# Mutating a minibinder against a Macrococcus NUDIX protein

The starting design is an 82-residue helical minibinder that rests mainly by its third helix against the target, a NUDIX domain-containing protein from Macrococcus. Every structure and binding effect described here is computed, not measured.

Target sequence: MADINCVCLVEIKDNQLMLVKVRENTKYYFPGGKIEANEAPIDALVREIQEELGVHLEKHELHHMGNVIGPAYPDATMTVSLACFKSIKPIENFSAESEITEIKWFDIAHDDAIAPAVLEFIEQYNQGLLQ

Starting binder: MTVKQQQDAYYRELRDAGLLESMPSVELARRIRERIRADLIARGEPPESDSELNQYVQFFIRFILPLEYRKRMLAAFRELIQ

Co-folded model of the target and the binder:
């Protein structure tokens, strides 16, 4: 296990990646959050996405793309593991809920506004290492 | 001690032993991979798969090693695990 263990939703549309910003954070992240004790990653994802985006995900429609390990932000002295899932069906009607202040679509490329662990996902995705 | 702090310490061990210059890159990648596996096991957190282990190794190469070693060590690591 990394120092911090999270699940995240990877939504790609028109070759762009959906990311979110939380309150006063300066970086964009995948929607998702920390996996709780004794919680399966897929259950954590369903819980977090309902809270953050107001969407109920069906577990049988989720594909585990893989796990990516990158630096935590802002505390770069820690590692974070991202368990990355995508939905095999299009997801529509996202709404920013809870602590989310913005939903934004990014090119799947380096951008200084994107959190480091997400940049690691982008690097691996562009190399064909995640499906 | 965090995983990153553990890996920082391992980099210093390699540096002080001169292994980044003296050891063939593929053999060094193998040594790094086995040390990272052993360290995870000692934490009580063995990797669930080779894919997970490889993510920790890739993290070490991309974020712990000095920039000058990263390109050749990534190439060596990919050769090792293909």

Along helix 3, the binder's Gln55, Phe59 and Phe63 cover a target strand running from Asn67 to Pro71, while its Gln58 and Arg62 reach Glu120 on a target helix. The binder's Thr2, Val3, Arg43 and Tyr56 meet the target's N-terminal loop. Each mutant is made from, and compared with, the parent, meaning the best design so far.

## 1. Q55W

Q: Binder Gln55 lies against target Asn67 and Ile69, hydrogen bonding to the Ile69 backbone and to Gln124. What happens with tryptophan there?

A: Predicted binding is weaker, and the mutant cannot be placed reliably on the target. A bulky indole probably cannot reproduce the hydrogen bonds of an amide, which both donates and accepts.

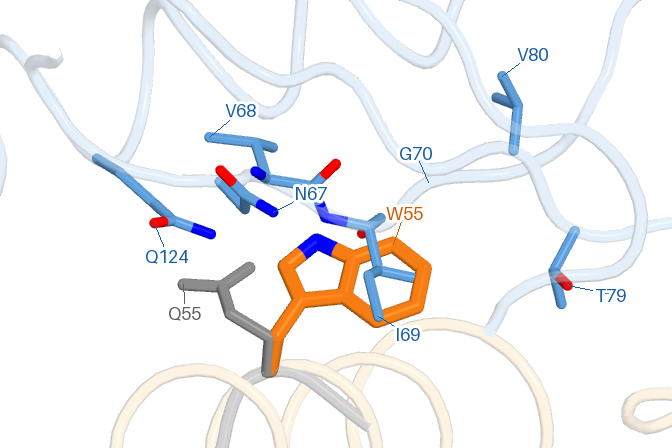
Q55W laid onto the parent's pose near target Asn67, Ile69 and Gln124, with the old side chain gray, the new one orange and target residues blue. Throughout, dashed lines are the polar contacts of just the one model drawn; the text goes by what most predictions agree on, which may be fewer bonds.

## 2. Q5E

Q: Gln5, in the binder's first helix, has no lasting contact with the target. Does a negative charge here matter?

A: Predicted binding is essentially unchanged, so the parent stays. Glu5 also finds no partner. Binder Arg43 loses its salt bridge to target Asp3, which suggests that this pairing contributes little.

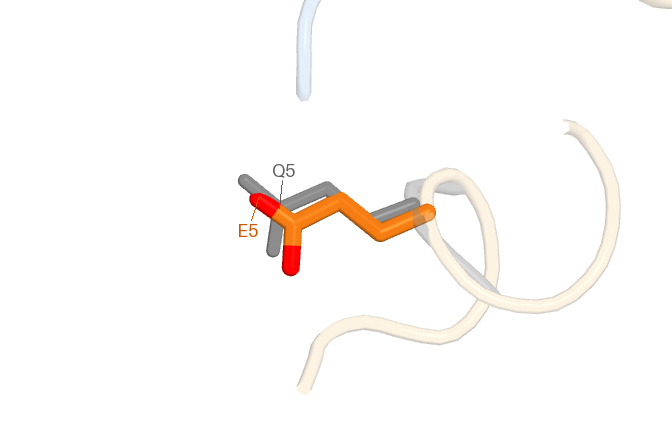
Q5E, with no target residue close enough to draw.

## 3. Y56I

Q: Binder Tyr56 hydrogen bonds to the backbone of target Met1 and Ala2, and touches Ala2 and Ile69. How does isoleucine compare?

A: It scores below the parent, with no dependable binding position. Isoleucine is hydrophobic but shorter and has no hydroxyl, so it may fail to bridge the target's N-terminus and strand.

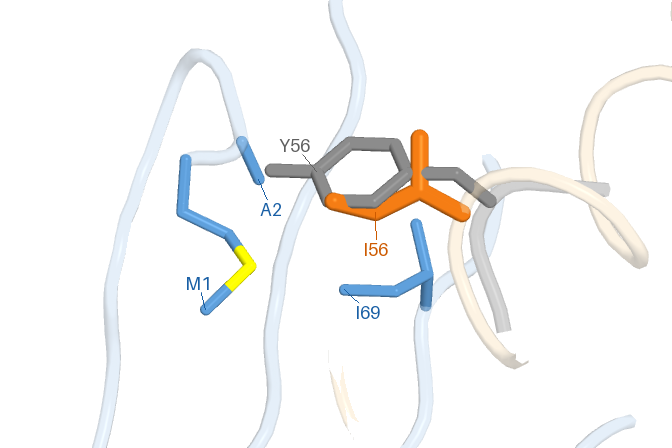
Y56I beside target Met1, Ala2 and Ile69.

## 4. Q55N and F59W

Q: Binder Gln55 bonds to target Ile69 and Gln124, while binder Phe59 covers Ile69, Gly70, Pro71 and Thr79. What if the amide is shortened and the ring enlarged?

A: Predicted affinity is lower, and the docking becomes uncertain. Asparagine may fall short of its partners, or tryptophan may crowd the strand; the two effects cannot be separated.

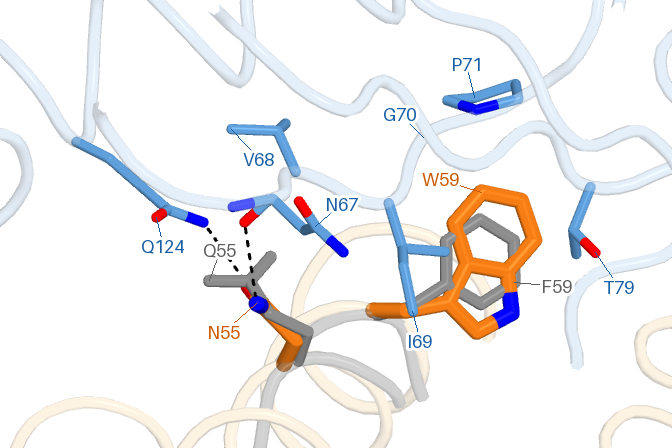
Q55N and F59W near target Asn67 through Pro71, Thr79 and Gln124.

## 5. Q55E

Q: Glutamate has almost the shape of glutamine. Can it stand in for binder Gln55 against target Asn67, Ile69 and Gln124?

A: Predicted binding is reduced, and no clear arrangement emerges. Glutamate adds a charge and cannot donate a hydrogen bond, so the site probably depends on amide chemistry as well as size.

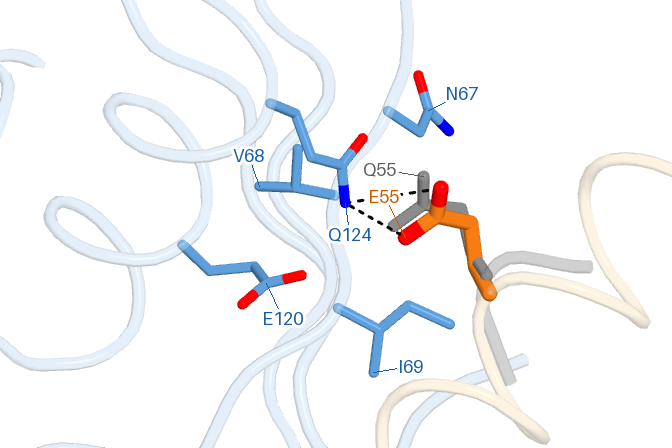
Q55E near target Asn67, Ile69, Glu120 and Gln124.

## 6. Y56I and R78L

Q: Binder Tyr56 contacts target Met1, Ala2 and Ile69, and Arg78 in binder helix 4 hydrogen bonds to target Gln127. What comes of making both aliphatic?

A: The mutant scores below the parent and has no trustworthy placement. Y56I did the same alone, so this says little about Arg78.

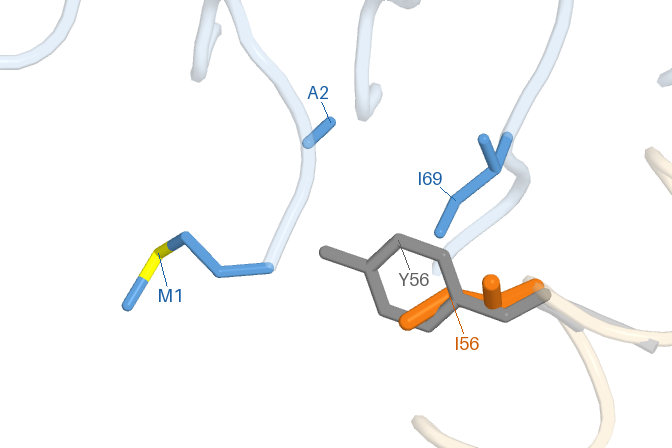
Y56I in the double mutant, near target Met1, Ala2 and Ile69.

## 7. I36M and Q58L

Q: Ile36 in binder helix 2 has no regular target partner, while binder Gln58 hydrogen bonds to target Glu120. How do methionine and leucine fare?

A: Predicted binding is stronger, and both mutations enter the parent. Met36 stays off the interface, and Leu58 only grazes target Gln124. Binder Leu40, Glu45 and Glu52 now engage target Met1, while binder Tyr56 loses its bond to that residue, and Thr2 and Lys4 give up contacts with target Thr77 and Ala76, respectively. The shift around Met1 may explain the gain, but neither mutation can be credited alone.

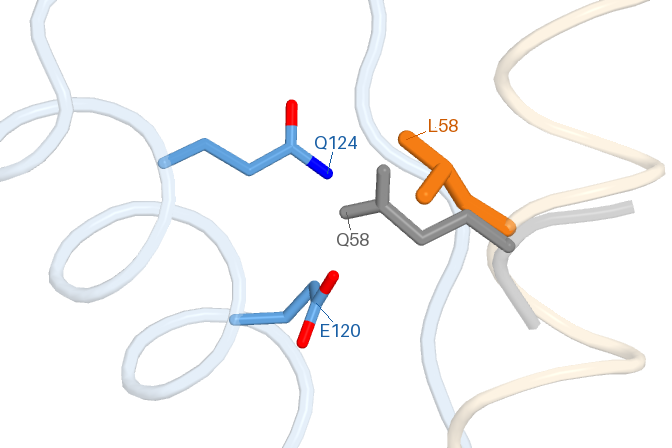
Q58L near target Glu120 and Gln124.

## 8. F59H

Q: Binder Phe59 spans target Ile69, Gly70, Pro71 and Thr79. What does a smaller, more polar ring do?

A: Predicted affinity is lower. His59 keeps the other contacts but loses Pro71. Proline rings often stack well against phenyl rings, and that pairing is probably missed.

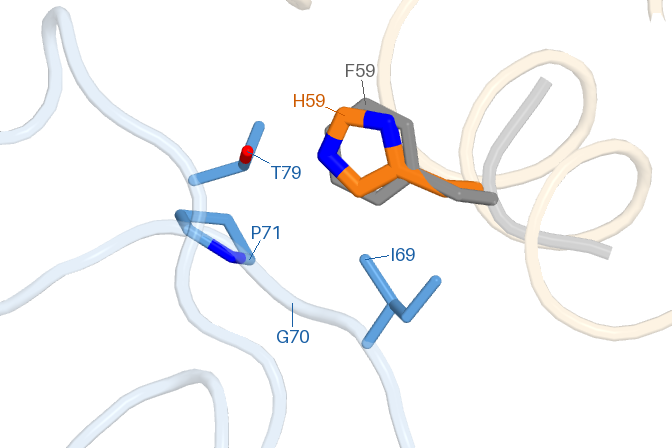
F59H against target Ile69, Gly70, Pro71 and Thr79.

## 9. F63R

Q: Binder Phe63 leans on target Pro71 and Glu120. How does arginine suit these neighbors?

A: Predicted binding is much weaker, with no convincing bound structure. Although arginine could in principle pair with Glu120, a nonpolar face against Pro71 seems to matter more.

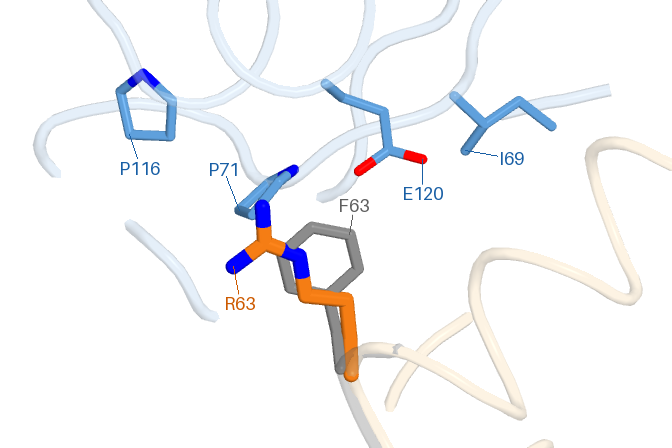
F63R among target Ile69, Pro71, Pro116 and Glu120.

## 10. L20F and L58A

Q: Binder Leu20 sits in a loop without a stable target contact, and binder Leu58 brushes target Gln124. What if the first grows and the second shrinks?

A: The pair scores below the parent. Neither new residue holds a contact with the target. Losing the light touch on Gln124 could be responsible, as could an effect of Phe20 on the binder's fold.

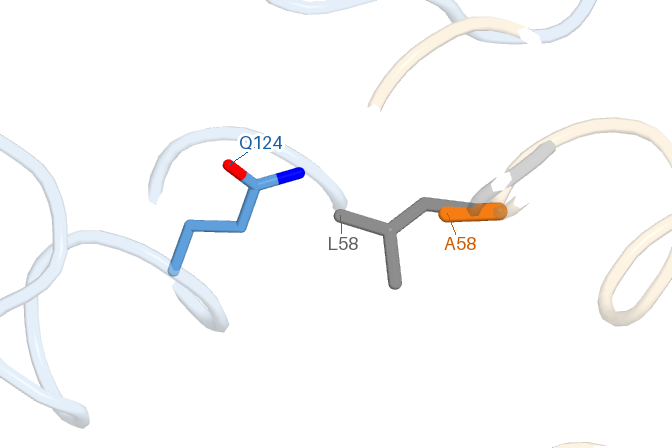
L58A near target Gln124.

## 11. F59I

Q: Isoleucine is hydrophobic but has no ring. Can it replace binder Phe59 over target Ile69, Gly70, Pro71 and Thr79?

A: Predicted binding is greatly reduced, and the binder's position is left unresolved. Histidine cost less, suggesting that a flat ring fits this patch, where glycine leaves the backbone accessible, better than a branched chain.

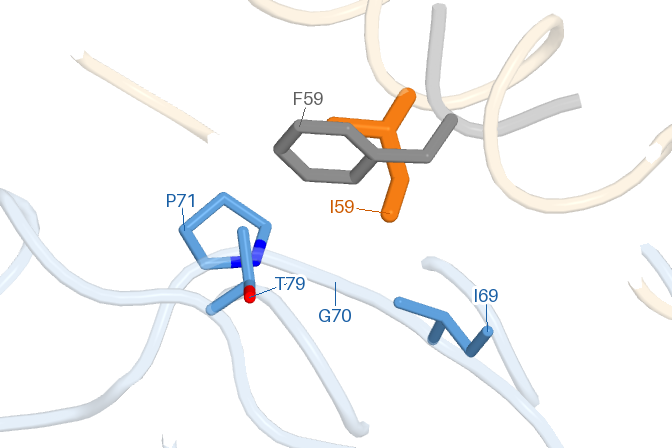
F59I beside target Ile69, Gly70, Pro71 and Thr79.

## 12. E45D

Q: Glu45, in a binder loop, hydrogen bonds to the backbone of target Met1. What follows from shortening it by one carbon?

A: Predicted affinity is higher, and E45D is carried forward. Asp45 makes the same bond, so the contacts do not explain the gain. A shorter side chain may give up less freedom on binding.

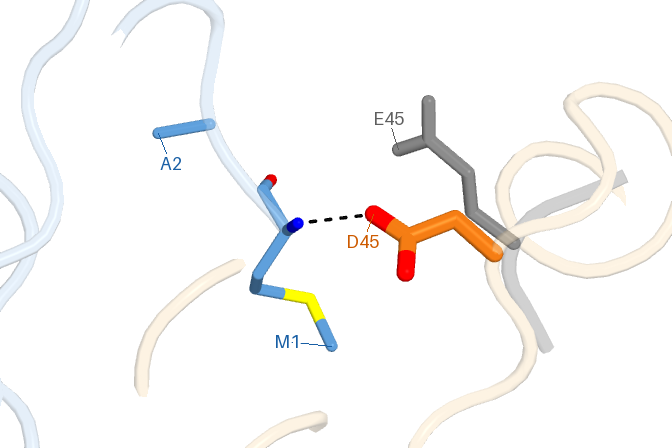
E45D next to target Met1 and Ala2.

## 13. L40F and F59R

Q: Binder Leu40 touches target Met1, and binder Phe59 covers the patch around target Gly70. What do phenylalanine and arginine, respectively, do in their places?

A: This mutant scores far below the parent and cannot be docked with confidence. Given the other results at position 59, a charge on that largely nonpolar patch is the likelier cause, though L40F may contribute.

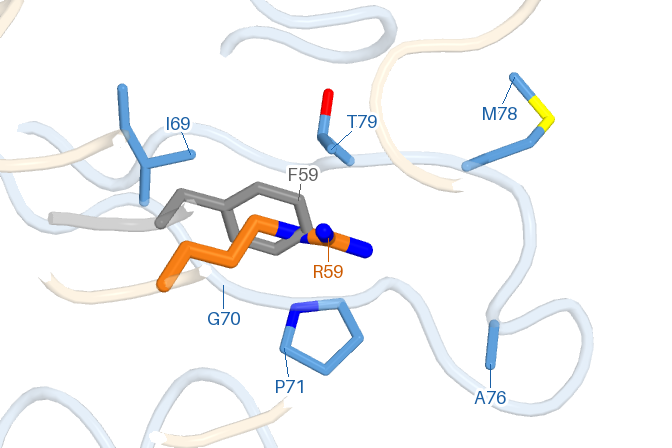
F59R near target Ile69, Gly70, Pro71 and Thr79.

## 14. E48M

Q: Binder Glu48 is a loop residue with no persistent target contact. Does methionine make a difference?

A: Predicted binding is weaker. Met48 gains no partner. Binder Tyr56 picks up hydrogen bonds to the backbone of target Met1 and Ala2, but binder Val3 no longer nestles against Ala2 and Asp3, and binder Leu40 leaves Met1. The lost packing may outweigh the new bonds.

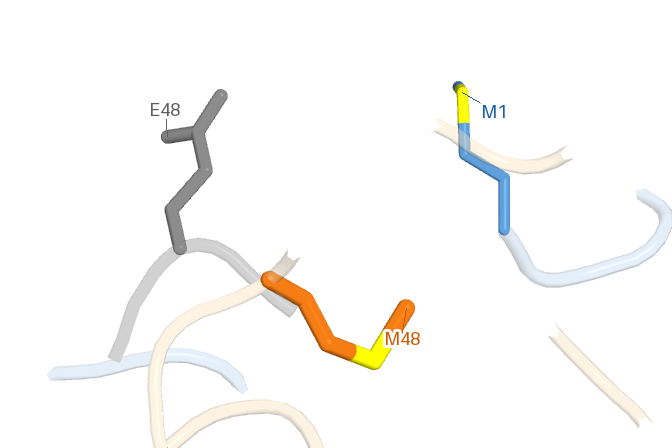
E48M near target Met1.

## 15. L40K and R62A

Q: Binder Leu40 rests against target Met1, and binder Arg62 forms a salt bridge with target Glu120. What if the first gains a positive charge and the second loses one?

A: Predicted affinity is much lower, and no reliable complex appears. Alanine cannot form the salt bridge, and lysine is probably a poorer neighbor for methionine. Either or both could account for the drop.

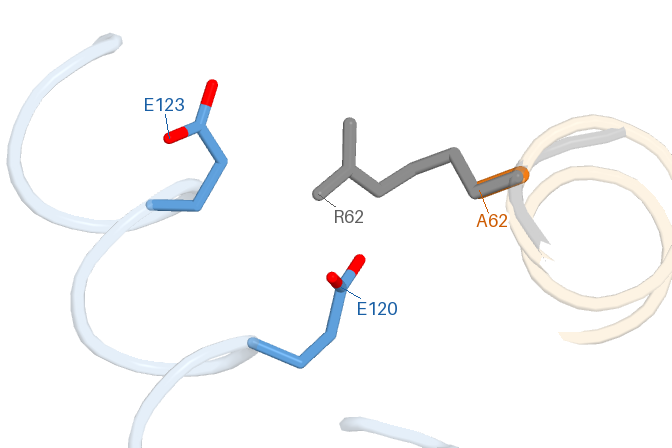
R62A laid onto the parent's pose, near target Glu120 and Glu123.

## 16. L58N

Q: Binder Leu58 makes only glancing contact with target Gln124. How does a short amide compare?

A: Predicted binding is improved, and this mutant becomes the parent. Asn58 hydrogen bonds to target Glu120, and binder Thr2 comes against target Asp3. The new bond probably helps. The original Gln58 also bonded to Glu120, but the two amides are never compared in the same background.

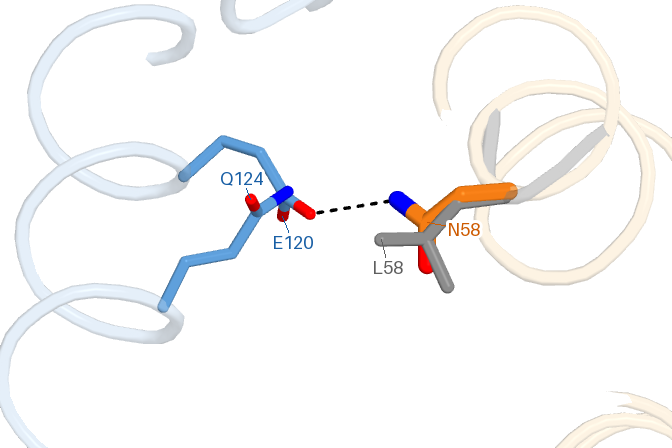
L58N with target Glu120 and Gln124.

## 17. Q6R

Q: Gln6 in binder helix 1 has no consistent target partner. What does arginine change?

A: The mutant scores above the parent and replaces it. Arg6 makes no lasting contact either. Binder Pro47 now meets target Met1, while binder Thr2 and Tyr56 part from target Asp3 and Ile69, respectively. These shifts offer no clear explanation, though longer-range attraction to the acidic target is possible.

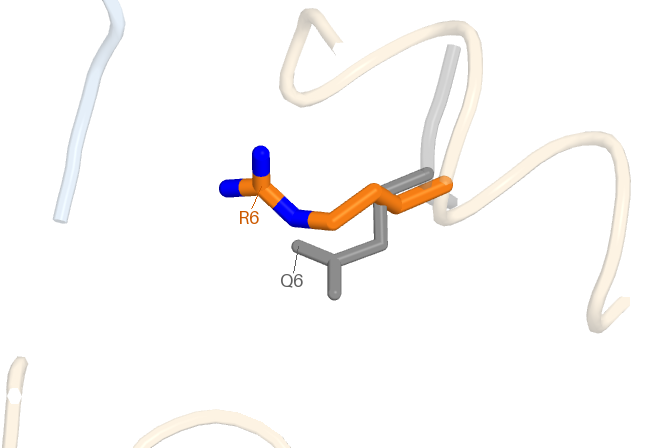
Q6R, with no target residue near enough to show.

## 18. L40F and E52D

Q: Binder Leu40 and Glu52 both lie against target Met1. What is the effect of enlarging the first and shortening the second?

A: Predicted binding is reduced. Phe40 only skims Met1, Asp52 hydrogen bonds to target Asn67 instead, and binder Pro47 loses Met1. Binder Thr2 and Tyr56 gain contacts with target Asp3 and Ala2, respectively, but these apparently do not offset the looser fit around Met1.

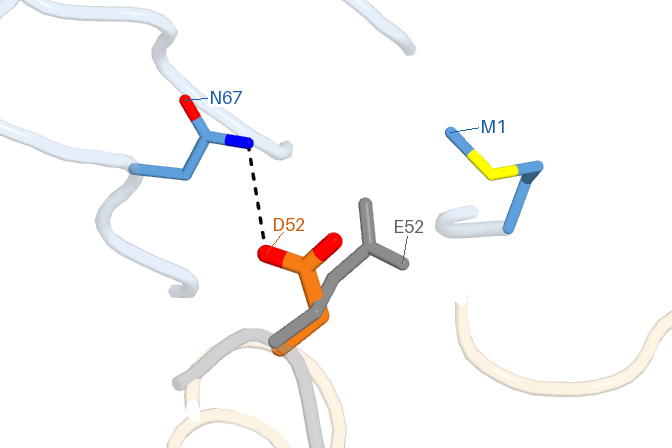
E52D near target Met1 and Asn67.

## The final design

Mutant 17 is the best overall, with far stronger predicted binding than the start and a confidently modelled interface. It carries Q6R, I36M, E45D and Q58N, the last by way of leucine.

Final binder: MTVKQRQDAYYRELRDAGLLESMPSVELARRIRERMRADLIARGDPPESDSELNQYVNFFIRFILPLEYRKRMLAAFRELIQ

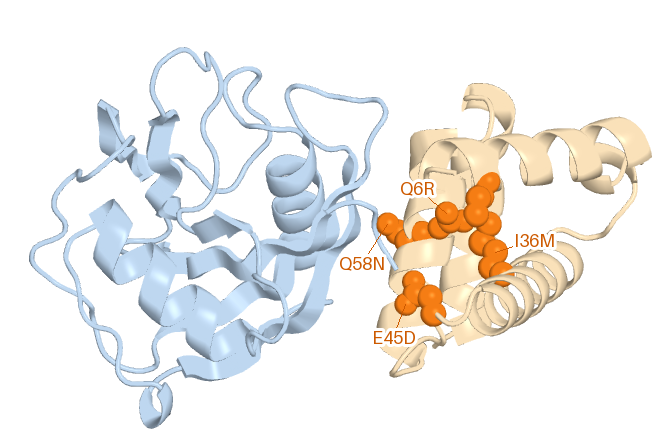
The final complex, with the target pale blue, the binder pale orange and side chains that differ from the start as orange spheres.

## What this target wants from a binder

The predictions favor a helix that presents aromatic rings to the target's Ile69 to Pro71 stretch, with polar anchors alongside. Binder positions 59 and 63 do best with phenylalanine among the residues tried. Position 55 prefers glutamine, whose neutral amide reaches both the target's Ile69 backbone and Gln124. Target Glu120 is well served by a hydrogen bond from binder Asn58 and a salt bridge from Arg62, although Arg62 is never changed alone.

The target's N-terminus offers a second hold. In the favored design, binder Leu40, Pro47, Glu52 and Tyr56 surround target Met1, a short acid at position 45 bonds to its backbone, and binder Val3 lies along target Ala2 and Asp3.

The predictions argue against trading the interface rings for charged or branched side chains, putting bulk or negative charge at position 55, or loosening the packing around Met1, even in exchange for new hydrogen bonds. Positions off the interface also deserve care, since mutations at binder residues 6 and 48 move predicted binding in opposite directions.